# Nanobody design against a Trk potassium transport subunit

The target is the Trk K+ transport system NAD-binding subunit from Streptomyces echinatus, possibly a single domain of it: MSAPYLIGNAASEQVLRRAGITYARGLVCAVDSDAENVYITLIAHSLNPSLAIVSRASEAASAERLTHAGASSVVSPYITSGRRMALLAVRPHVVDFLEFTRAGSSDVRIEEIRFDADSRLVGRPLRQACGGALPLLIRRADGALEPNPDPETAVQAGDTMIVFGDPGALRPIEDD

The starting nanobody, numbered sequentially along its chain, is: EVQLVESGGGLVQAGGSLRLSCVASGIDVESSFLAWYRQPPGNERDWVATILDDLIVEADSVKGRFTVSRDNAKNTLYLQMNSLEPEDTATYYCWDHQNKIWGQGTLVTVSS

Predicted structure:
């Protein structure tokens, strides 16, 4: 039995072990204190070096410490909030669109689709692979980002694609 | 090439003390992400303590008894083990988290 991810609000070795940290594939460190998140990250990484750790940081310096302590990704809600406030001041309708895609009253979604080697869509141009969905971004296996990709660009194994569409457009890609 | 060489293990009676050394080459201990692990006989390796910059974290089982330190001039990581218990019997390994390199280990045996 495995737990793919754990969400932690308190740090102690005993709590992490009881939550199954040694078997887990991931941990989310989301407490308000940057220092506590660094501490949790360091202990969790020491207990399970293969663990994928996503940690919250309020300060850029904390984000660097978290990465050095073994965090796989660091999320900075205060930096994100500042960018969002600036965007509202300059581009309010972009914010409206983002909220529209997140609101429960809309069927349209932005989704992440991963293509592994046995996907029947690998090798096909985006225009065929996406059908009625709009591809916004491809992240290649080597980490390269291709925004607004050419419709003739082929899907490759290891790609992650960000797509926009309604359920009818997205389901064929998701079911692949 | 990164290498880690542990030493200082041996036989000690319960309540005694030992200091383990991990001499590094190919890295600078001062700026490295290093740890001590131990493998009791017949068991898997288990975490003991980790040092990153000014942060030290220790496993609950060794807090207050074990102390991690560095000597940057000798490029050496130390583990000072006090109040040893028979349950501390293990092969102790130094680990470099960044380069993913183990040392060869040093055996500590704590007799009752």
């Amino acid at each position: 039995m495995s737990a793919p991810y754990l969400i932690g609000n308190a740090a102690s070795e005993q709590v992490l072990r009881r939550a199954g940290i040694t078997y887990a594939r991931g941990l989310v460190c989301a407490v308000d204190s940057d220092a506590e998140n660094v501490y949790i990250t360091l202990i969790a990484h020491s207990l399970n070096p293969s663990l994928a750790i996503v940690s919250r940081a309020s300060e850029a310096a904390s984000a660097e410490r978290l990465t050095h302590a073994g965090a796989s990704s660091v999320v900075s809600p205060y930096i994100t909030s500042g960018r969002r406030m600036a965007l509202l001041a300059v581009r309010p309708h972009v914010v409206d669109f983002l909220e529209f895609t997140r609101a429960g009253s809309s069927d349209v979604r932005i989704e992440e689709i991963r293509f592994d080697a046995d996907s029947r869509l690998v090798g096909r141009p985006l225009r065929q692979a996406c059908g009625g969905a709009l591809p916004l971004l491809i992240r290649r296996a080597d980490g390269a980002l291709e925004p607004n990709p050419d419709p003739e660009t082929a899907v490759q194994a290891g790609d992650t694609m960000i797509v926009f569409g309604d359920p009818g457009a997205l389901r064929p890609i998701e079911d692949d | 090439e990164v290498q880690l060489v542990e030493s200082g293990g041996g036989l000690v009676q319960a309540g005694g003390s030992l200091r383990l050394s991990c001499v590094a080459s190919g890295i600078d201990v001062e700026s490295s992400f290093l740890a001590w692990y131990r493998q009791p006989p017949g068991n898997e390796r288990d975490w003991v303590a980790t040092i990153l910059d000014d942060l030290i974290v220790e496993a609950d089982s060794v807090k207050g008894r074990f102390t991690v330190s560095r000597d940057n001039a000798k490029n050496t990581l130390y583990l000072q083990m006090n109040s040893l218990e028979p349950e501390d019997t293990a092969t102790y390994y130094c680990w470099d988290h960044q380069n993913k390199i183990w040392g060869q280990g040093t055996l500590v045996t704590v007799s009752s």

Every structure and every effect on binding described here is a computational prediction, not a measurement.

1. The first candidate swaps V to I at position 57, in the binder's CDR2, and predicted affinity stays about level. Isoleucine rests against the same target residues as valine, Y39, L42 and I43, while the binder's W47 loses touch with I43. This hydrophobic patch seems to accept the extra carbon without rewarding it. The starting design remains the incumbent.

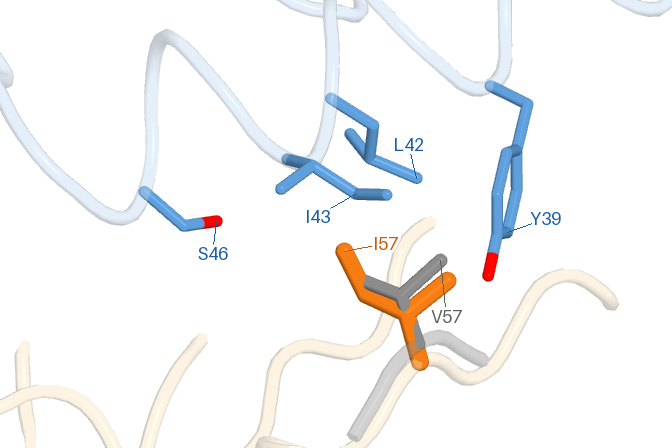
V to I at position 57 beside target Y39, L42, I43 and S46, with the old side chain in gray, the new one in orange and the target's residues in blue. Each close-up shows one of several predicted models, with close polar atoms joined by dashes; some don't hold up in repeat predictions, and the text doesn't count them.

2. Next come two CDR2 swaps, L to P at position 52 and D to S at position 54. Together they are predicted to weaken binding sharply. In the incumbent, L52 lies against the target's L42, H68 and A69, and D54 forms a salt bridge with its R65. The candidate cannot be placed reliably on the target. Proline constrains the backbone and serine has no charge, so either could be responsible, and both are dropped.

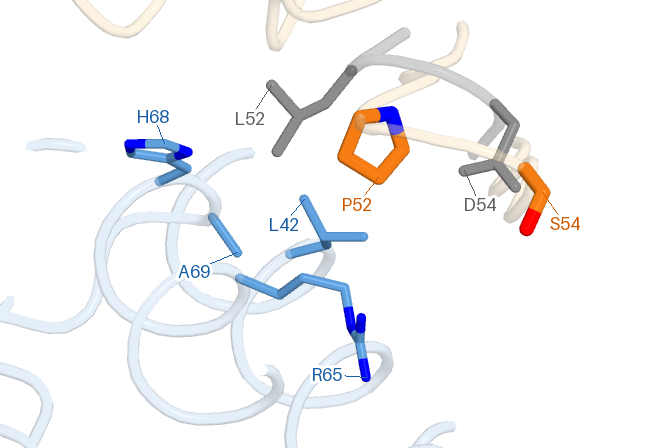
L to P at position 52 and D to S at position 54, with target L42, R65, H68 and A69.

3. With L to I at position 55 and H to G at position 97, in CDR3, the candidate ranks about even with the incumbent. Isoleucine keeps leucine's contact with the target's L42 but misses R65, and glycine only grazes the target's H45, where histidine used to rest. Meanwhile the binder's W95 reaches target P49, and its K100 hydrogen-bonds to H45. Gains and losses may cancel, and the incumbent stays.

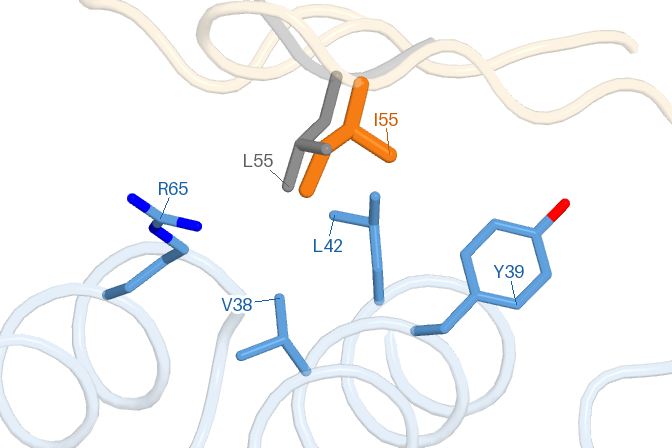
L to I at position 55, with target V38, Y39, L42 and R65.

4. Now we swap V to L at position 57, and predicted affinity falls. Valine's fit against the target's Y39, L42 and I43 gives way to an uncertain binding arrangement. Leucine is an isomer of the tolerated isoleucine, so shape is the likely issue: valine and isoleucine both branch next to the backbone, whereas leucine branches farther out. We keep valine.

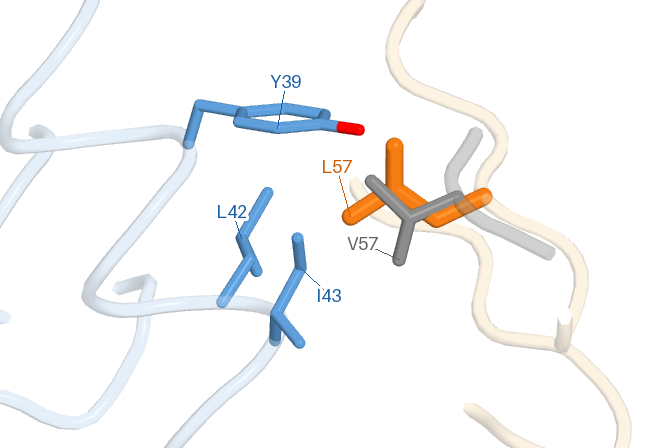
V to L at position 57, with target Y39, L42 and I43.

5. This candidate combines V to L at position 57 with H to F at position 97, and it ranks far lower. No dependable model of the complex emerges to show what replaces valine's hydrophobic contacts or histidine's contact with target H45. The drop exceeds that of leucine alone, which suggests that phenylalanine, unable to hydrogen-bond as histidine can, adds a cost in this pairing. Neither swap is kept.

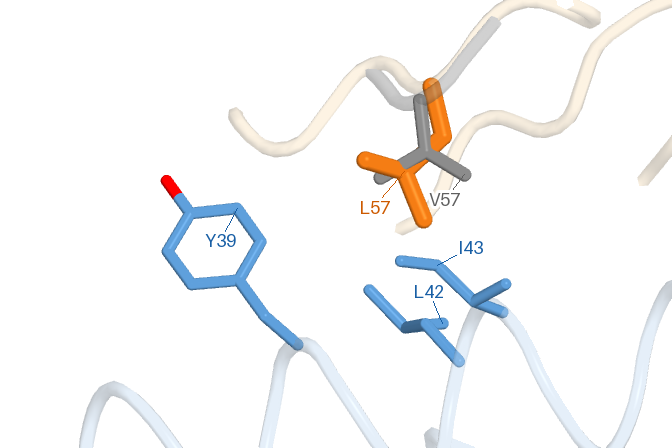
V to L at position 57, shown near target Y39, L42 and I43.

6. Swapping T to K at position 50 and L to E at position 52 is expected to reduce affinity greatly. The incumbent's T50 hydrogen-bonds to target S46, and its L52 covers L42, H68 and A69. The candidate's position on the target is unresolved. Burying long, charged side chains against this largely nonpolar surface would plausibly be costly, though we cannot divide the blame. The incumbent stands.

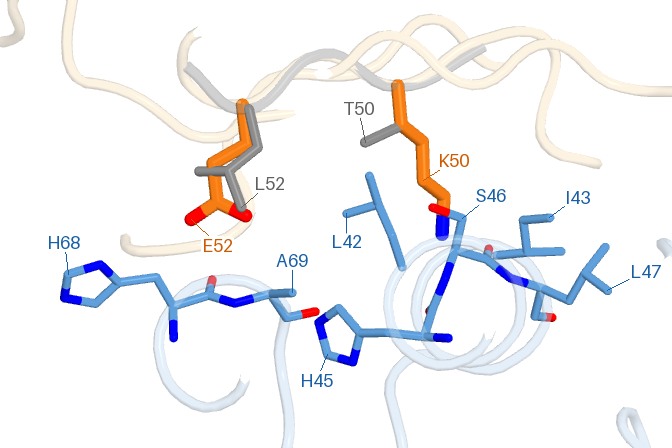
L to E at position 52 and T to K at position 50, laid onto the earlier design's pose, with target L42, I43, H45, S46, L47, H68 and A69.

7. Here we have L to V at position 52 and V to P at position 57, and the predicted effect is strongly negative. Both original residues touch the target's L42, and the candidate finds no convincing way to dock. Valine shortens the reach of position 52, while proline removes a backbone NH and may distort the strand at 57. Either could matter, and neither goes forward.

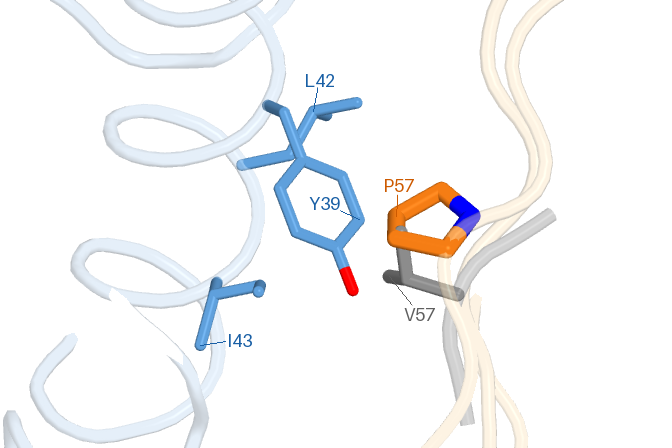
V to P at position 57, with target Y39, L42 and I43.

8. The next pair is F to A at position 33, in CDR1, and L to W at position 55. It is predicted to strengthen binding. Phenylalanine sat against target L42, H45 and A69, whereas alanine just brushes L42, H68 and A69. Tryptophan trades leucine's partners, L42 and R65, for A35 and V38. The whole binder shifts: its S31 gains a backbone hydrogen bond to target H68, and its Y37 settles against S46 and P49. In exchange, binder D46 loses its salt bridge to target R17, and binder L52 leaves H68 and A69. Moving bulk from one position to the other may allow a better seating, but neither swap can be credited alone. Both enter the new incumbent.

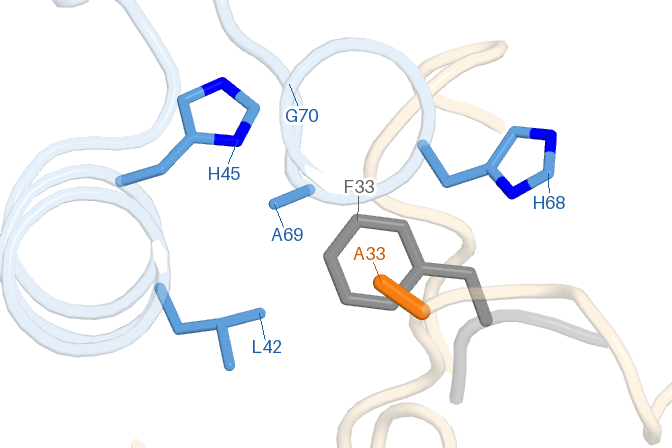
F to A at position 33, with target L42, H45, H68, A69 and G70.

9. On that background we swap L to F at position 52, and predicted affinity rises. After the shift, leucine reached only the target's L42 and R65. Phenylalanine keeps those and adds V38, H68 and A69. The binder's H97 also meets target L42, although its W55 lets go of A35. A broad, flat ring appears to span these helical residues better than leucine does, and F52 is carried forward.

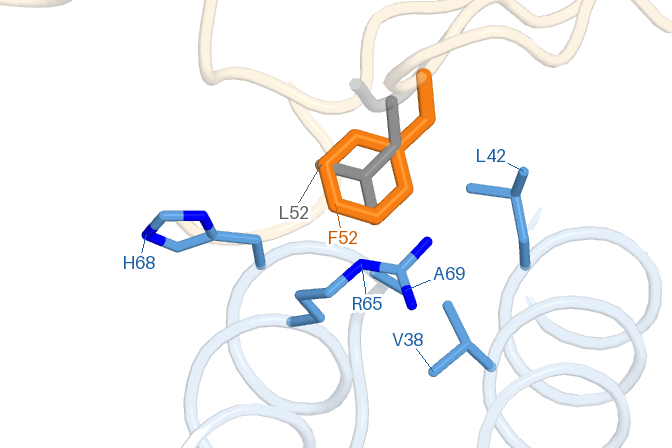
L to F at position 52, with target V38, L42, R65, H68 and A69.

10. With D to E at position 53 and I to E at position 56, the candidate ranks higher. Aspartate already forms a salt bridge with target R65. Glutamate preserves it and, being a carbon longer, also lies along the arginine. Position 56 has no lasting contact with the target before or after. The closer fit to R65 is a plausible explanation, but an indirect contribution from E56 cannot be excluded. The incumbent takes both swaps.

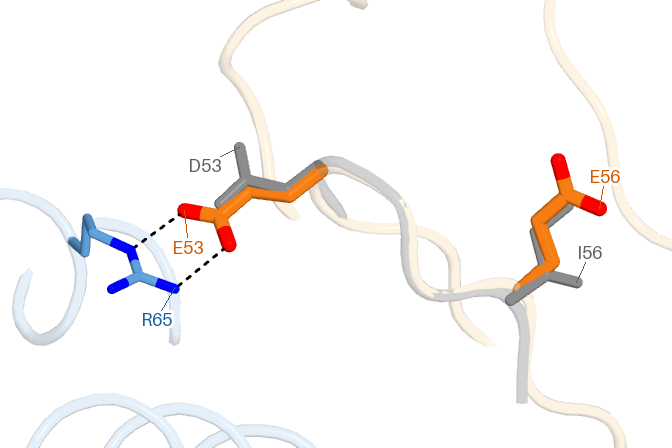
D to E at position 53 and I to E at position 56, with target R65.

11. In CDR3 we now swap H to G at position 97 and Q to R at position 98. The predicted effect is negative. By this stage H97 nestles among target L42, H45, S46 and A69, hydrogen-bonding to H45, S46 and the backbone of A69. Glycine retains just a faint touch on H45. Arginine keeps glutamine's contact and hydrogen bond with target H68 but loses T67, and the binder's W55 picks up L42. Glycine at 97 was tolerated in candidate 3, probably because histidine did much less there. The incumbent is unchanged.

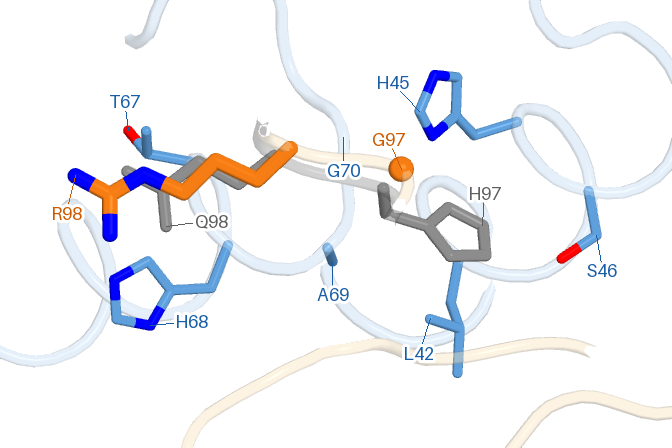
H to G at position 97 and Q to R at position 98, with target L42, H45, S46, T67, H68, A69 and G70.

12. A single swap, F to W at position 52, is predicted to weaken binding substantially. Tryptophan holds on to the target's L42 and H68 but loses V38, R65 and A69, and the binder's Q98 comes away from T67. The larger ring system touches less of the target, presumably because it cannot sit where phenylalanine does. F52 stays.

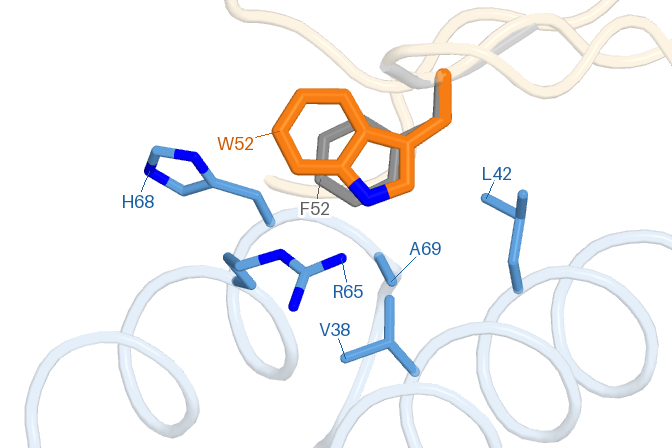
F to W at position 52, with target V38, L42, R65, H68 and A69.

13. We try S to H at position 31, in CDR1, with F to Y at position 52, and predicted affinity hardly moves. Serine only skims target H68 in the incumbent, while histidine makes a backbone hydrogen bond to it. Tyrosine keeps phenylalanine's contacts except A69, and hydrogen-bonds to H68 and the backbone of R65. The binder's Q98, however, loses its own bond to H68. The new bonds may merely offset the losses, and the incumbent holds.

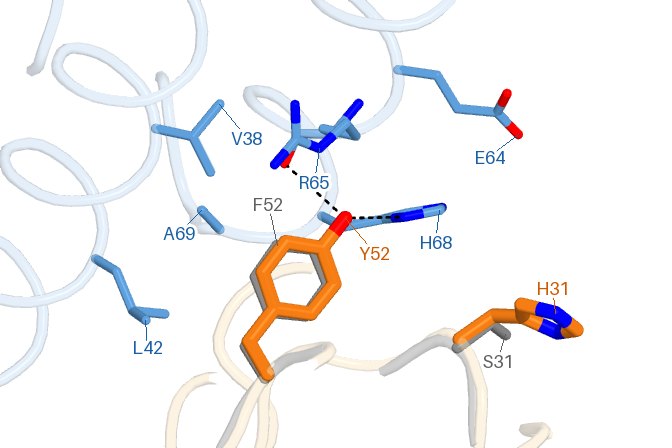
F to Y at position 52 and S to H at position 31, with target V38, L42, E64, R65, H68 and A69.

14. For S to T at position 31 together with V to I at position 57, the predicted effect is roughly neutral. Threonine is as marginal to target H68 as serine, and isoleucine meets Y39 and I43 just as valine does. As in candidate 1, the extra carbon at 57 finds no new partner. Neither swap is adopted.

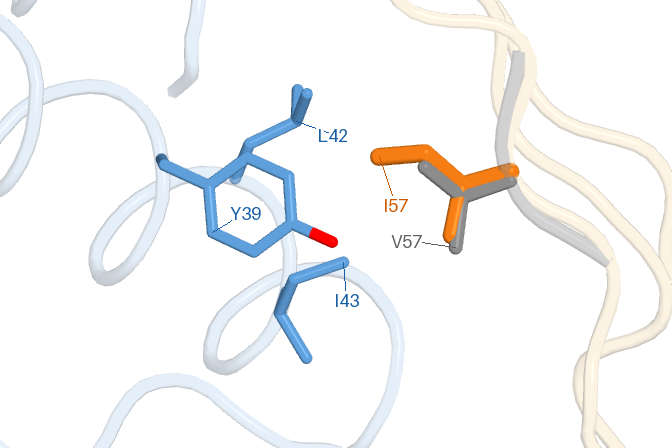
V to I at position 57, next to target Y39, L42 and I43.

15. This candidate swaps H to L at position 97, which is expected to reduce affinity markedly. Leucine still touches target H45 and A69, but it loses L42 and S46 along with all of histidine's hydrogen bonds. The binder's W55 gains contact with L42 and its W95 bonds to H45, without making up the difference. With only one swap involved, this is good evidence that the site favors histidine's polar ring over a purely hydrophobic side chain. H97 is retained.

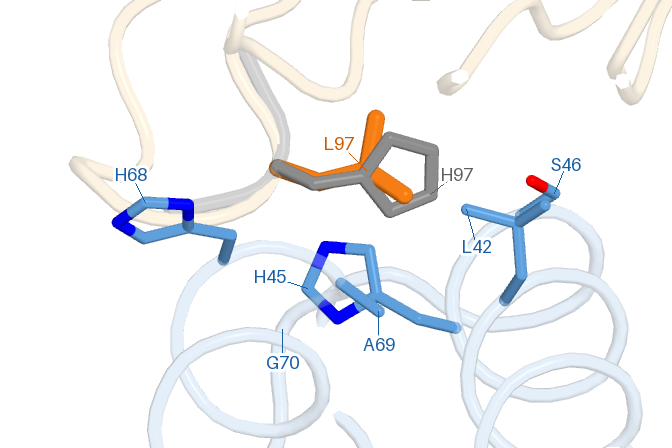
H to L at position 97, with target L42, H45, S46, H68, A69 and G70.

16. With S to N at position 31 and F to L at position 52, predicted affinity falls steeply. Asparagine turns serine's slight contact with target H68 into a backbone hydrogen bond, but leucine keeps only L42 and A69 of phenylalanine's partners. The binder's W55 gains target A35, L42 and R65, while its Y37, T50 and W95 lose their close fit against P49, L42 and H45, respectively. Candidate 9 points to the missing ring as the likely cause, though asparagine may contribute. Both swaps are discarded.

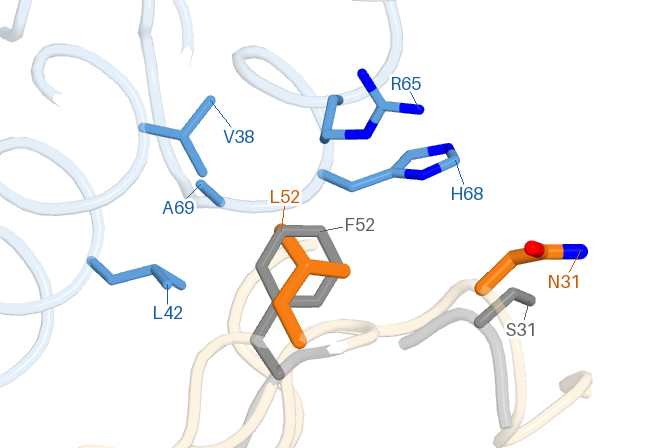
F to L at position 52 and S to N at position 31, with target V38, L42, R65, H68 and A69.

The best design overall is candidate 10, which carries F to A at position 33, L to F at 52, D to E at 53, L to W at 55 and I to E at 56. It ranks far higher than the start, and its interface is modelled with confidence. Its sequence is: EVQLVESGGGLVQAGGSLRLSCVASGIDVESSALAWYRQPPGNERDWVATIFEDWEVEADSVKGRFTVSRDNAKNTLYLQMNSLEPEDTATYYCWDHQNKIWGQGTLVTVSS

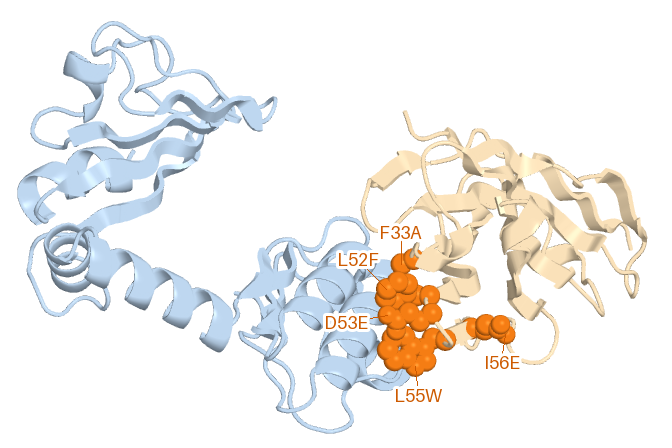
The whole final complex, with the target in pale blue, the binder in pale orange and the side chains that differ from the start as orange spheres.

So what does this target want from a binder? The predictions favor a close fit over its helical surface, led by binder positions 52 and 97. At 52 they favor phenylalanine, spanning target V38, L42, R65, H68 and A69, with tyrosine comparable when paired with H31. At 97 they favor histidine, hydrogen-bonded to target H45, S46 and A69. Nearby, they favor a small residue at 33 together with tryptophan at 55, which covers target V38 and Y39. Position 57 suits valine or isoleucine against target Y39 and I43, and glutamate at 53, introduced together with E56, suits target R65.

The modelled interface also draws on binder Y37 and T50, which hydrogen-bond to target S46, on W47 and D60 near target E13, on W95 against target H45 and P49, and on Q98 at target T67 and H68. Their individual contributions remain untested.

The predictions argue against tryptophan or leucine at 52, leucine at 57, and giving up histidine at 97 once its hydrogen bonds have formed. Prolines at 52 or 57 and charges at 50 and 52 also look unfavorable, although each was tried only as part of a pair.